A minibinder for glutathione S-transferase omega-like 2

The starting design is an 84-residue minibinder that lays two helices against the GST C-terminal domain of glutathione S-transferase omega-like 2 from Schizosaccharomyces pombe. All structures and effects on binding here are computed, not measured at the bench.

Target: PSSLRTKIDELNDYFYDTVNNGVYKTGFATTAEAYEKNVRVVFQGLDRLEQVLKESKGPFLLGDHLTETDVRLYTTIVRFDPVYVQHFKCNIGTIRHNYPHINQWLKRLYWKHPAFHETTDFKHIKCHY

Starting design: SMSDAEYDSAAYYSVAVLEFLSDVAQEMLADPPTERAKRGFRRLFLQQRDFVEELRRERGGRLPPDLEAALALAQRLFDEVMNN

The binder's first helix makes most of the contacts, running from the target's Gln86 and Pro82, past Phe122 and Tyr110, to Lys107 and Trp111. The second lies alongside, over the target's stretch from Pro114 to His124. Every swap below is in the binder, and each variant is compared with the best design so far, the incumbent.

The first variant swaps Tyr12 to His and Gly40 to Gln. Tyr12 rests on the target's Gln86, while Gly40 grazes Tyr110 and His117. Of the two designs, the better predicted binder is the incumbent, by far. His12 and Gln40 hydrogen-bond to the target backbone at Asp81 and His117, but the binder's Ser9 and Arg43 lose hydrogen bonds, perhaps a poor trade.

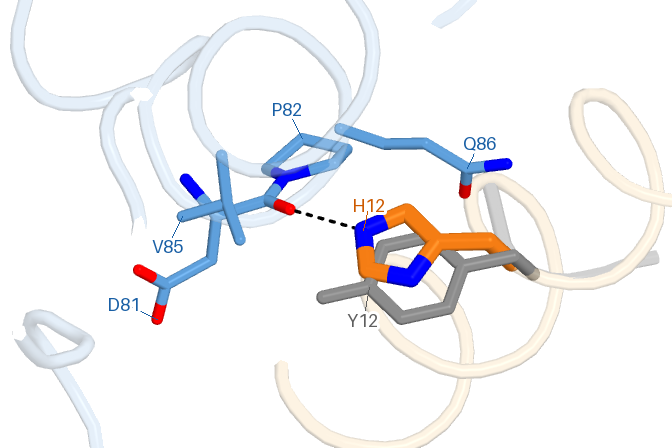
Tyr12 to His, with the old side chain gray, the new one orange, and target Asp81, Pro82 and Gln86 blue. Throughout, dashed lines are the polar contacts of just the one model drawn; some don't hold up in repeat predictions, and the text doesn't count them.

Next come Asp31 to Tyr, in the loop, and Arg36 to Lys, on the second helix. The originals form salt bridges with the target's Lys112 and Glu118, respectively. What these swaps do is sharply reduce predicted binding. No reliable pose emerges, so disrupted charge pairing is only a guess.

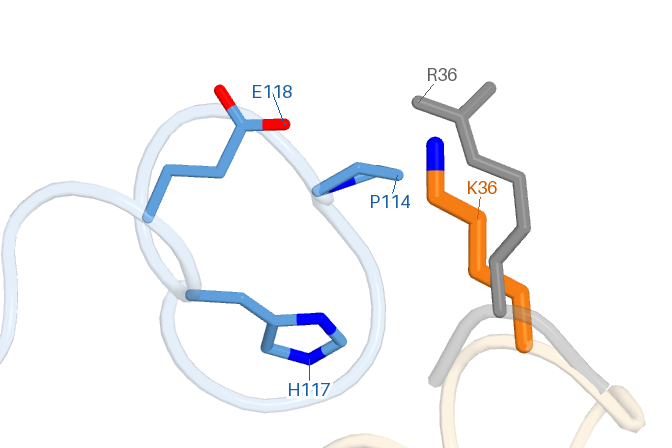
Arg36 to Lys beside target Pro114, His117 and Glu118.

Glu27 to Arg and Asp31 to Glu alter the acids paired with the target's Lys107 and Lys112. Judged against the incumbent, this variant's modelled hold is far looser. Its placement is uncertain, but arginine facing Lys107 would plausibly turn attraction into repulsion.

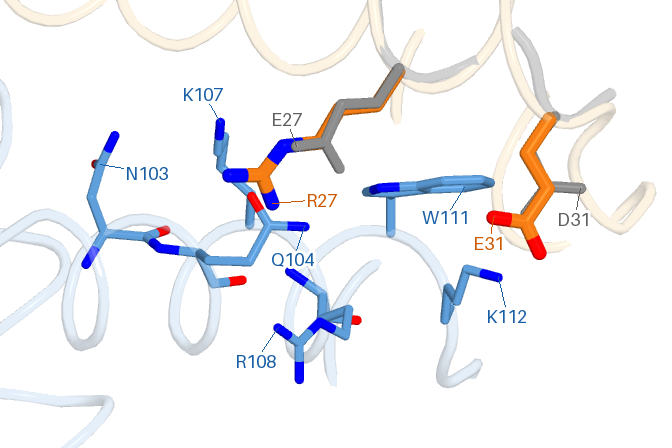
Glu27 to Arg and Asp31 to Glu, overlaid on the incumbent's pose, near target Lys107, Trp111 and Lys112.

Ser9 to Ile comes with Arg43 to Lys. Ser9 hydrogen-bonds to the target's Gln86 and His87, and Arg43 to its backbone at Glu118 and Thr120. Here predicted binding gets much worse. The binder finds no settled position, and losing the serine hydroxyl may contribute.

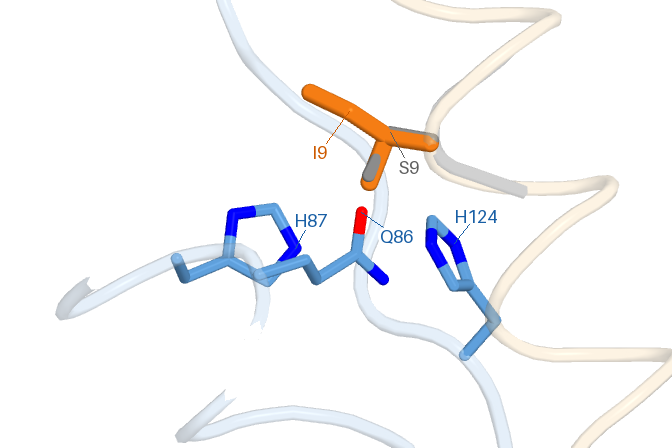
Ser9 to Ile, overlaid on the incumbent's pose, near target Gln86 and His87.

Tyr13 to Phe and Val24 to Ala both trim the first helix. Tyr13 sits among the target's Pro82, Val83, Phe122 and His124, hydrogen-bonding to the Phe122 backbone; Val24 touches Lys107, Tyr110 and Trp111. Together they improve predicted binding, and this variant becomes the incumbent. Phe13 gives up the hydrogen bond and His124 but reaches the target's Ile125 and Lys126. Ala24 touches only Trp111, which now also meets the binder's Phe20 and Leu21, while binder Asp23 gains a hydrogen bond to target Asn103. The smaller alanine may let the helix settle around the tryptophan, though the swaps share the credit.

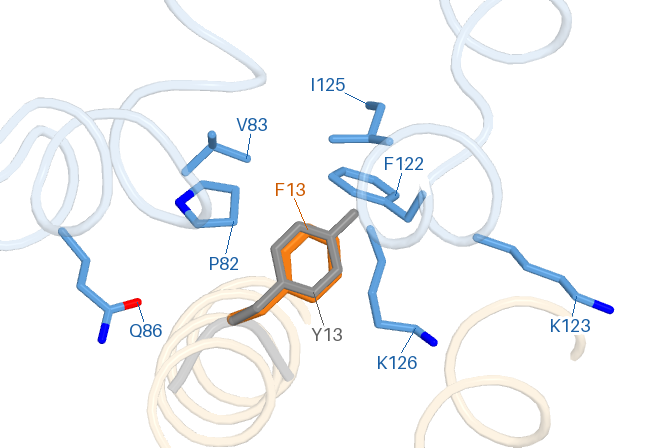
Tyr13 to Phe among target Pro82, Val83, Phe122, Ile125 and Lys126.

On that background come Ser9 to Leu and Ala16 to Ser. Ser9 hydrogen-bonds to the target's Gln86, and Ala16 lies against its Asp81 and Pro82. The incumbent is much the better predicted binder. The variant cannot be placed with confidence; possibly a polar contact is lost while a snug nonpolar one is disturbed.

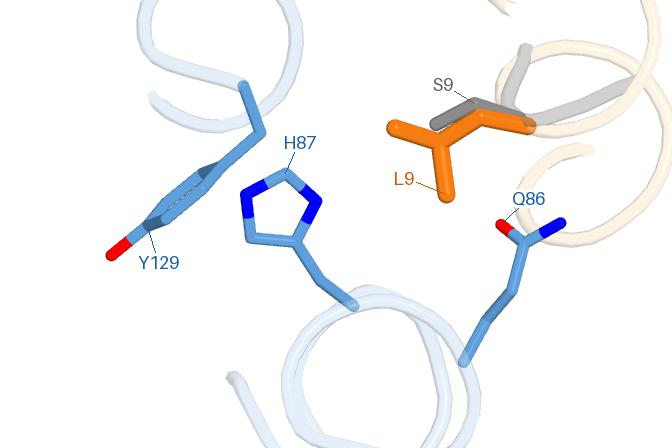
Ser9 to Leu, overlaid on the incumbent's pose, near target Gln86, His87 and Tyr129.

Phe13 to Tyr restores the hydroxyl near the target's Phe122, while Glu27 to Asp shortens the acid that meets its Gln104 and Lys107. This basically leaves predicted binding as it was, so the incumbent stays. Tyr13 regains its backbone hydrogen bond, and Asp27 keeps the salt bridge but loses Gln104. Either those hydrogen bonds matter little or the effects cancel.

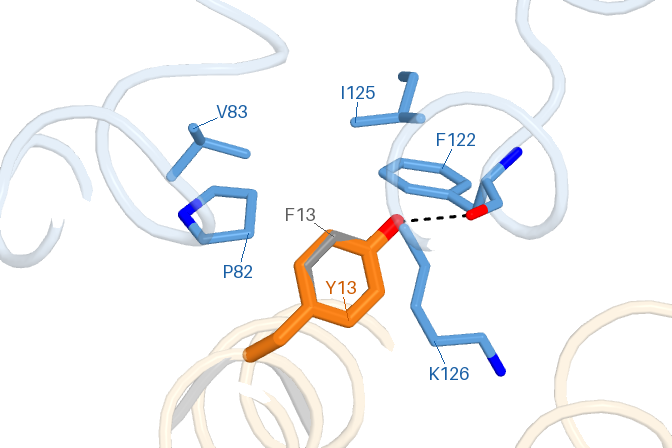
Phe13 to Tyr among target Pro82, Val83 and Phe122.

Phe20 to Ala and Phe51 to Met remove two rings. Phe20 nestles among the target's Leu106, Tyr110, Trp111 and Phe122, and Phe51 leans on its Lys126. The modelled hold is far looser than the incumbent's. There is no dependable pose, but alanine probably leaves that hydrophobic hollow unfilled.

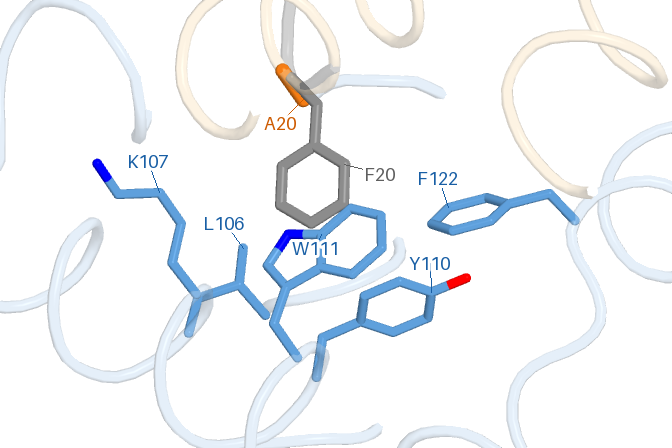
Phe20 to Ala, overlaid on the incumbent's pose, among target Leu106, Tyr110, Trp111 and Phe122.

On the second helix, Phe41 to Tyr accompanies Leu44 to Val. Phe41 touches the target's Trp111, and Leu44 spans its Tyr110 and Phe122. With this pair, predicted binding gets much worse. Tyr41 still meets Trp111, but Val44 keeps only Phe122, suggesting that leucine's reach matters.

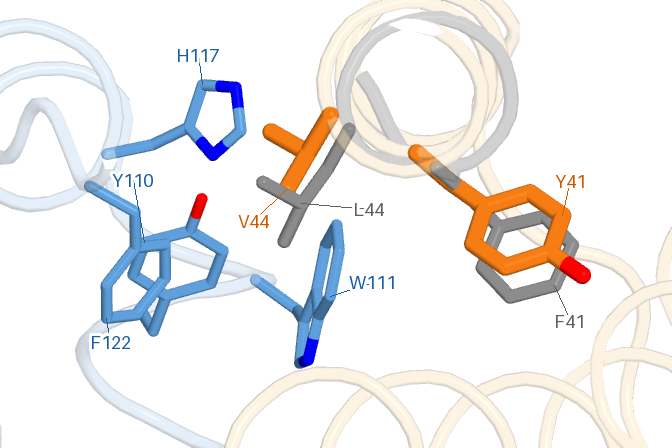
Leu44 to Val and Phe41 to Tyr against target Tyr110, Trp111 and Phe122.

Ala16 to Ser and Leu44 to Glu change the residues covering the target's Asp81 and Pro82, and its Tyr110 and Phe122. They are a large setback for predicted binding. Ser16 retains only Pro82 and Glu44 only Phe122. The binder's Ser9 and Tyr12 gain contacts, but its Asp23 lets go of target Asn103 and Lys107. Burying a charge against aromatic rings is probably costly.

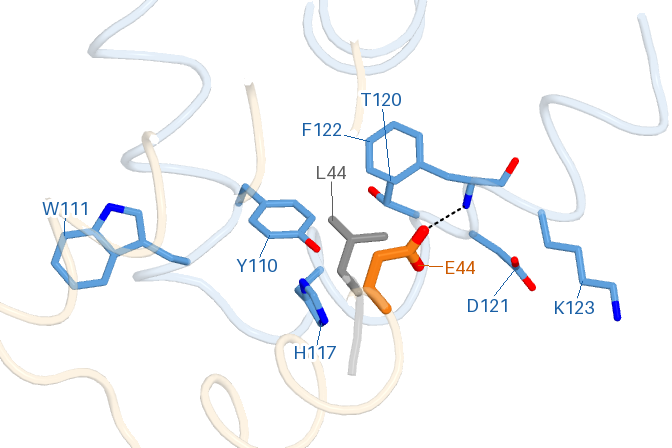
Leu44 to Glu beside target Tyr110 and Phe122.

Phe20 to Leu changes the ring in the target's hydrophobic hollow, and Arg43 to Glu reverses a charge that now just brushes its His117. Of the two designs, the predictions strongly prefer the incumbent. No clear binding mode appears. Leucine may fill the hollow poorly, though the charge reversal could also be responsible.

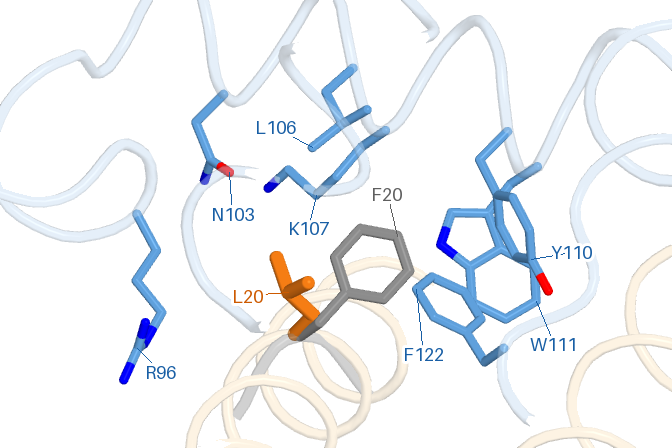
Phe20 to Leu, overlaid on the incumbent's pose, among target Leu106, Tyr110, Trp111 and Phe122.

Phe41 to Tyr returns with Leu44 to Pro, at the positions touching the target's Trp111, Tyr110 and Phe122. The effect is to cut predicted binding steeply. Tyr41 makes no lasting contact, Pro44 hardly reaches the target, and the binder's Phe20, Leu21 and Ala24 all lose Trp111. Proline, lacking a backbone amide hydrogen, likely distorts the helix.

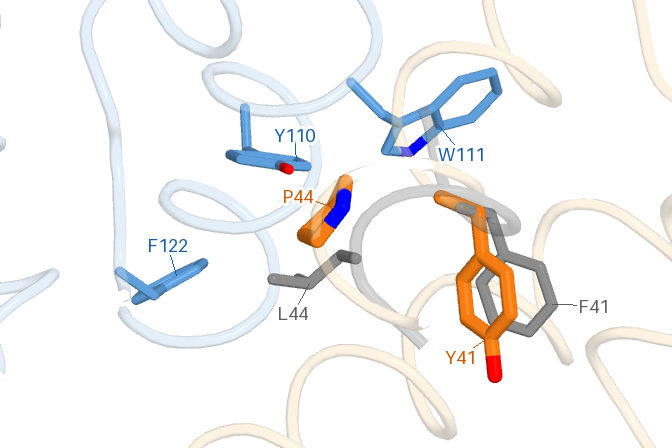
Leu44 to Pro and Phe41 to Tyr near target Tyr110, Trp111 and Phe122.

Met28 to Leu is paired with Gln47 to Tyr. Met28 lies on the target's Trp111, while Gln47 skims its Phe122 and Lys123. Against the incumbent, the modelled hold is looser. Tyr47 presses on Lys123 and hydrogen-bonds to target Lys126, but Leu28 loses Trp111, which may outweigh those gains.

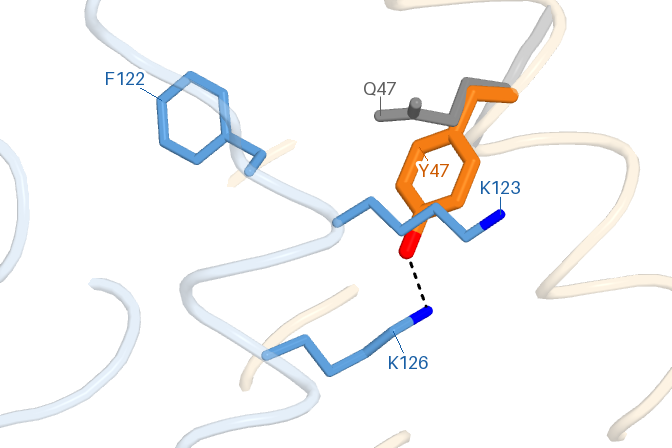
Gln47 to Tyr beside target Phe122, Lys123 and Lys126.

Ala16 to Asn and Leu44 to Asp revisit the sites over the target's Asp81 and Pro82, and its Tyr110 and Phe122. Predicted binding gets far worse. Asn16 keeps alanine's neighbours and Asp44 hydrogen-bonds to Tyr110, yet the binder's Phe20 and Leu21 come off target Trp111. A hydrogen bond apparently cannot replace leucine's nonpolar packing.

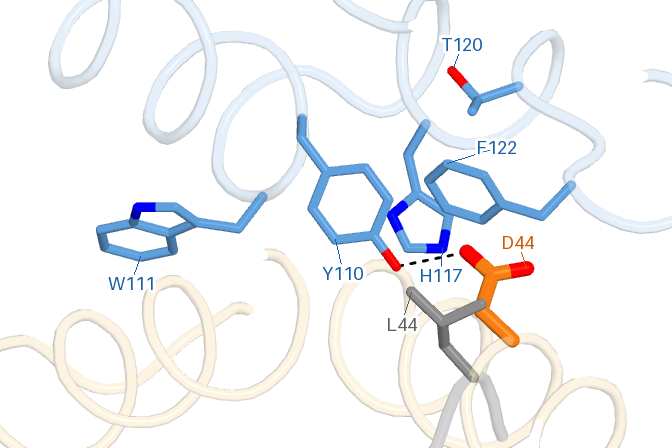
Leu44 to Asp beside target Tyr110 and Phe122.

Phe13 to Tyr, beside the target's Pro82 and Phe122, now comes with Glu27 to His, replacing the partner of its Gln104 and Lys107. The combination is a major setback for predicted binding, with no trustworthy pose. Since Tyr13 is tolerated alongside Asp27, suspicion falls on losing the negative charge.

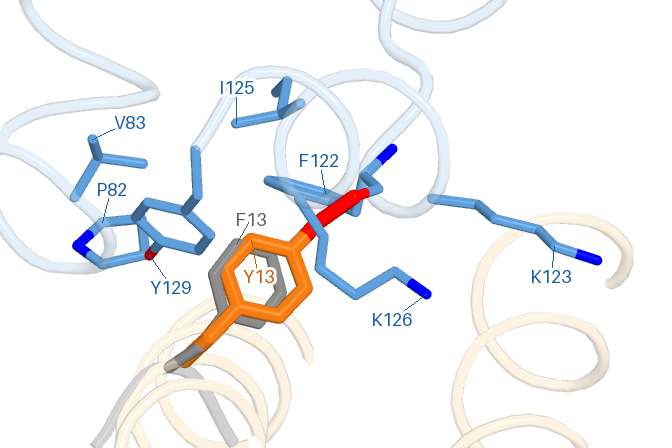
Phe13 to Tyr near target Pro82, Phe122, Ile125 and Lys126.

Phe41 to Trp and Leu44 to Tyr enlarge the side chains resting on the target's Trp111, Tyr110 and Phe122. The better predicted binder, by a wide margin, is the incumbent. The variant has no well-defined position, perhaps because the bigger rings crowd the interface.

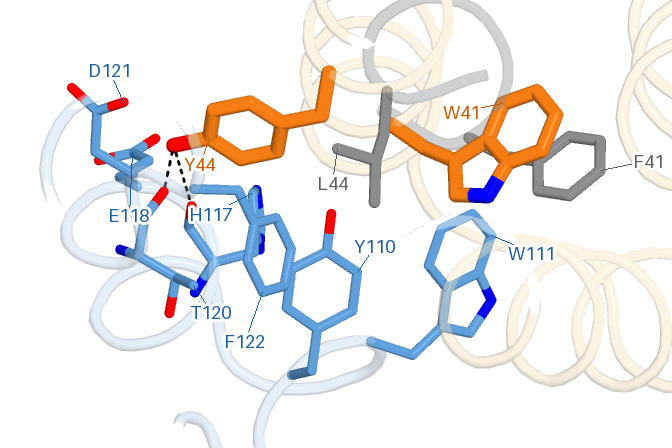
Leu44 to Tyr and Phe41 to Trp near target Tyr110, Trp111 and Phe122.

Glu27 to Asp is combined with Arg43 to Lys. Glu27 engages the target's Gln104 and Lys107, and Arg43 scarcely reaches its His117. What this pair does is boost predicted binding, making the variant the incumbent. Asp27 keeps just the Lys107 salt bridge, and Lys43 has no persistent partner on the target. These contacts do not explain the gain, and neither swap is tested alone.

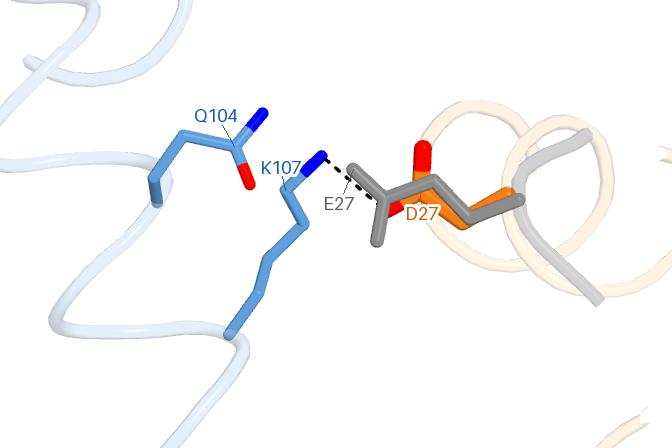
Glu27 to Asp beside target Gln104 and Lys107.

Glu19 to Asp shortens a side chain lying on the target's Arg96, and Phe20 to Tyr adds a hydroxyl among its Leu106, Tyr110, Trp111 and Phe122. Judged against the incumbent, the modelled hold is far looser. No convincing pose results, but the hollow may be unable to accommodate a hydroxyl.

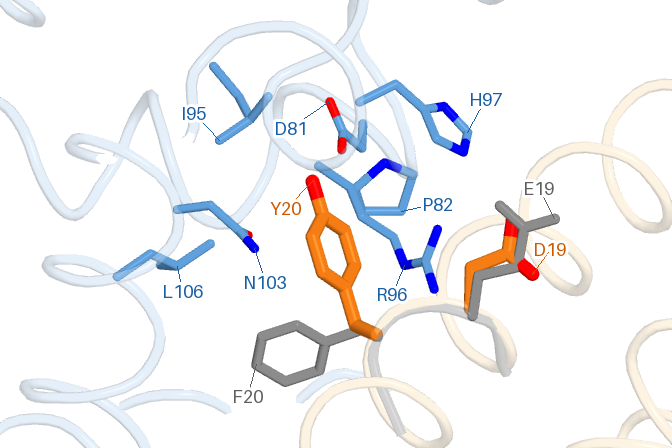
Phe20 to Tyr and Glu19 to Asp, overlaid on the incumbent's pose, near target Arg96, Asn103 and Leu106.

The best design overall carries Tyr13 to Phe, Val24 to Ala, Glu27 to Asp and Arg43 to Lys. It is predicted to bind far better than the start, with a confidently modelled interface.

Final design: SMSDAEYDSAAYFSVAVLEFLSDAAQDMLADPPTERAKRGFRKLFLQQRDFVEELRRERGGRLPPDLEAALALAQRLFDEVMNN

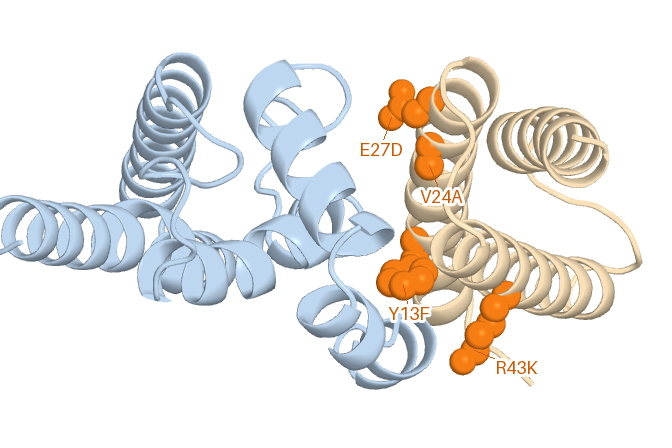
The final complex, with the target pale blue, the binder pale orange, and side chains that differ from the start as orange spheres.

For this target, the predictions favor close nonpolar packing around its Tyr110, Trp111 and Phe122. The binder supplies phenylalanine at 20 for the hollow, leucine at 44 to span Tyr110 and Phe122, and Leu21, a small Ala24, Met28 and Phe41 around Trp111. Near the target's Pro82, they favor an aromatic ring at 13 and alanine at 16. At the rim, they favor acids at 23 and 27 facing target Lys107, and arginine at 36 facing target Glu118.

Because the swaps all come in pairs, lessons about single positions remain inferences. With that caution, the predictions argue against shrinking or hydroxylating the binder's Phe20, replacing its Ser9 with a greasy side chain, giving up the acid at 27, or putting anything shorter, charged, bulkier or helix-breaking in place of Leu44.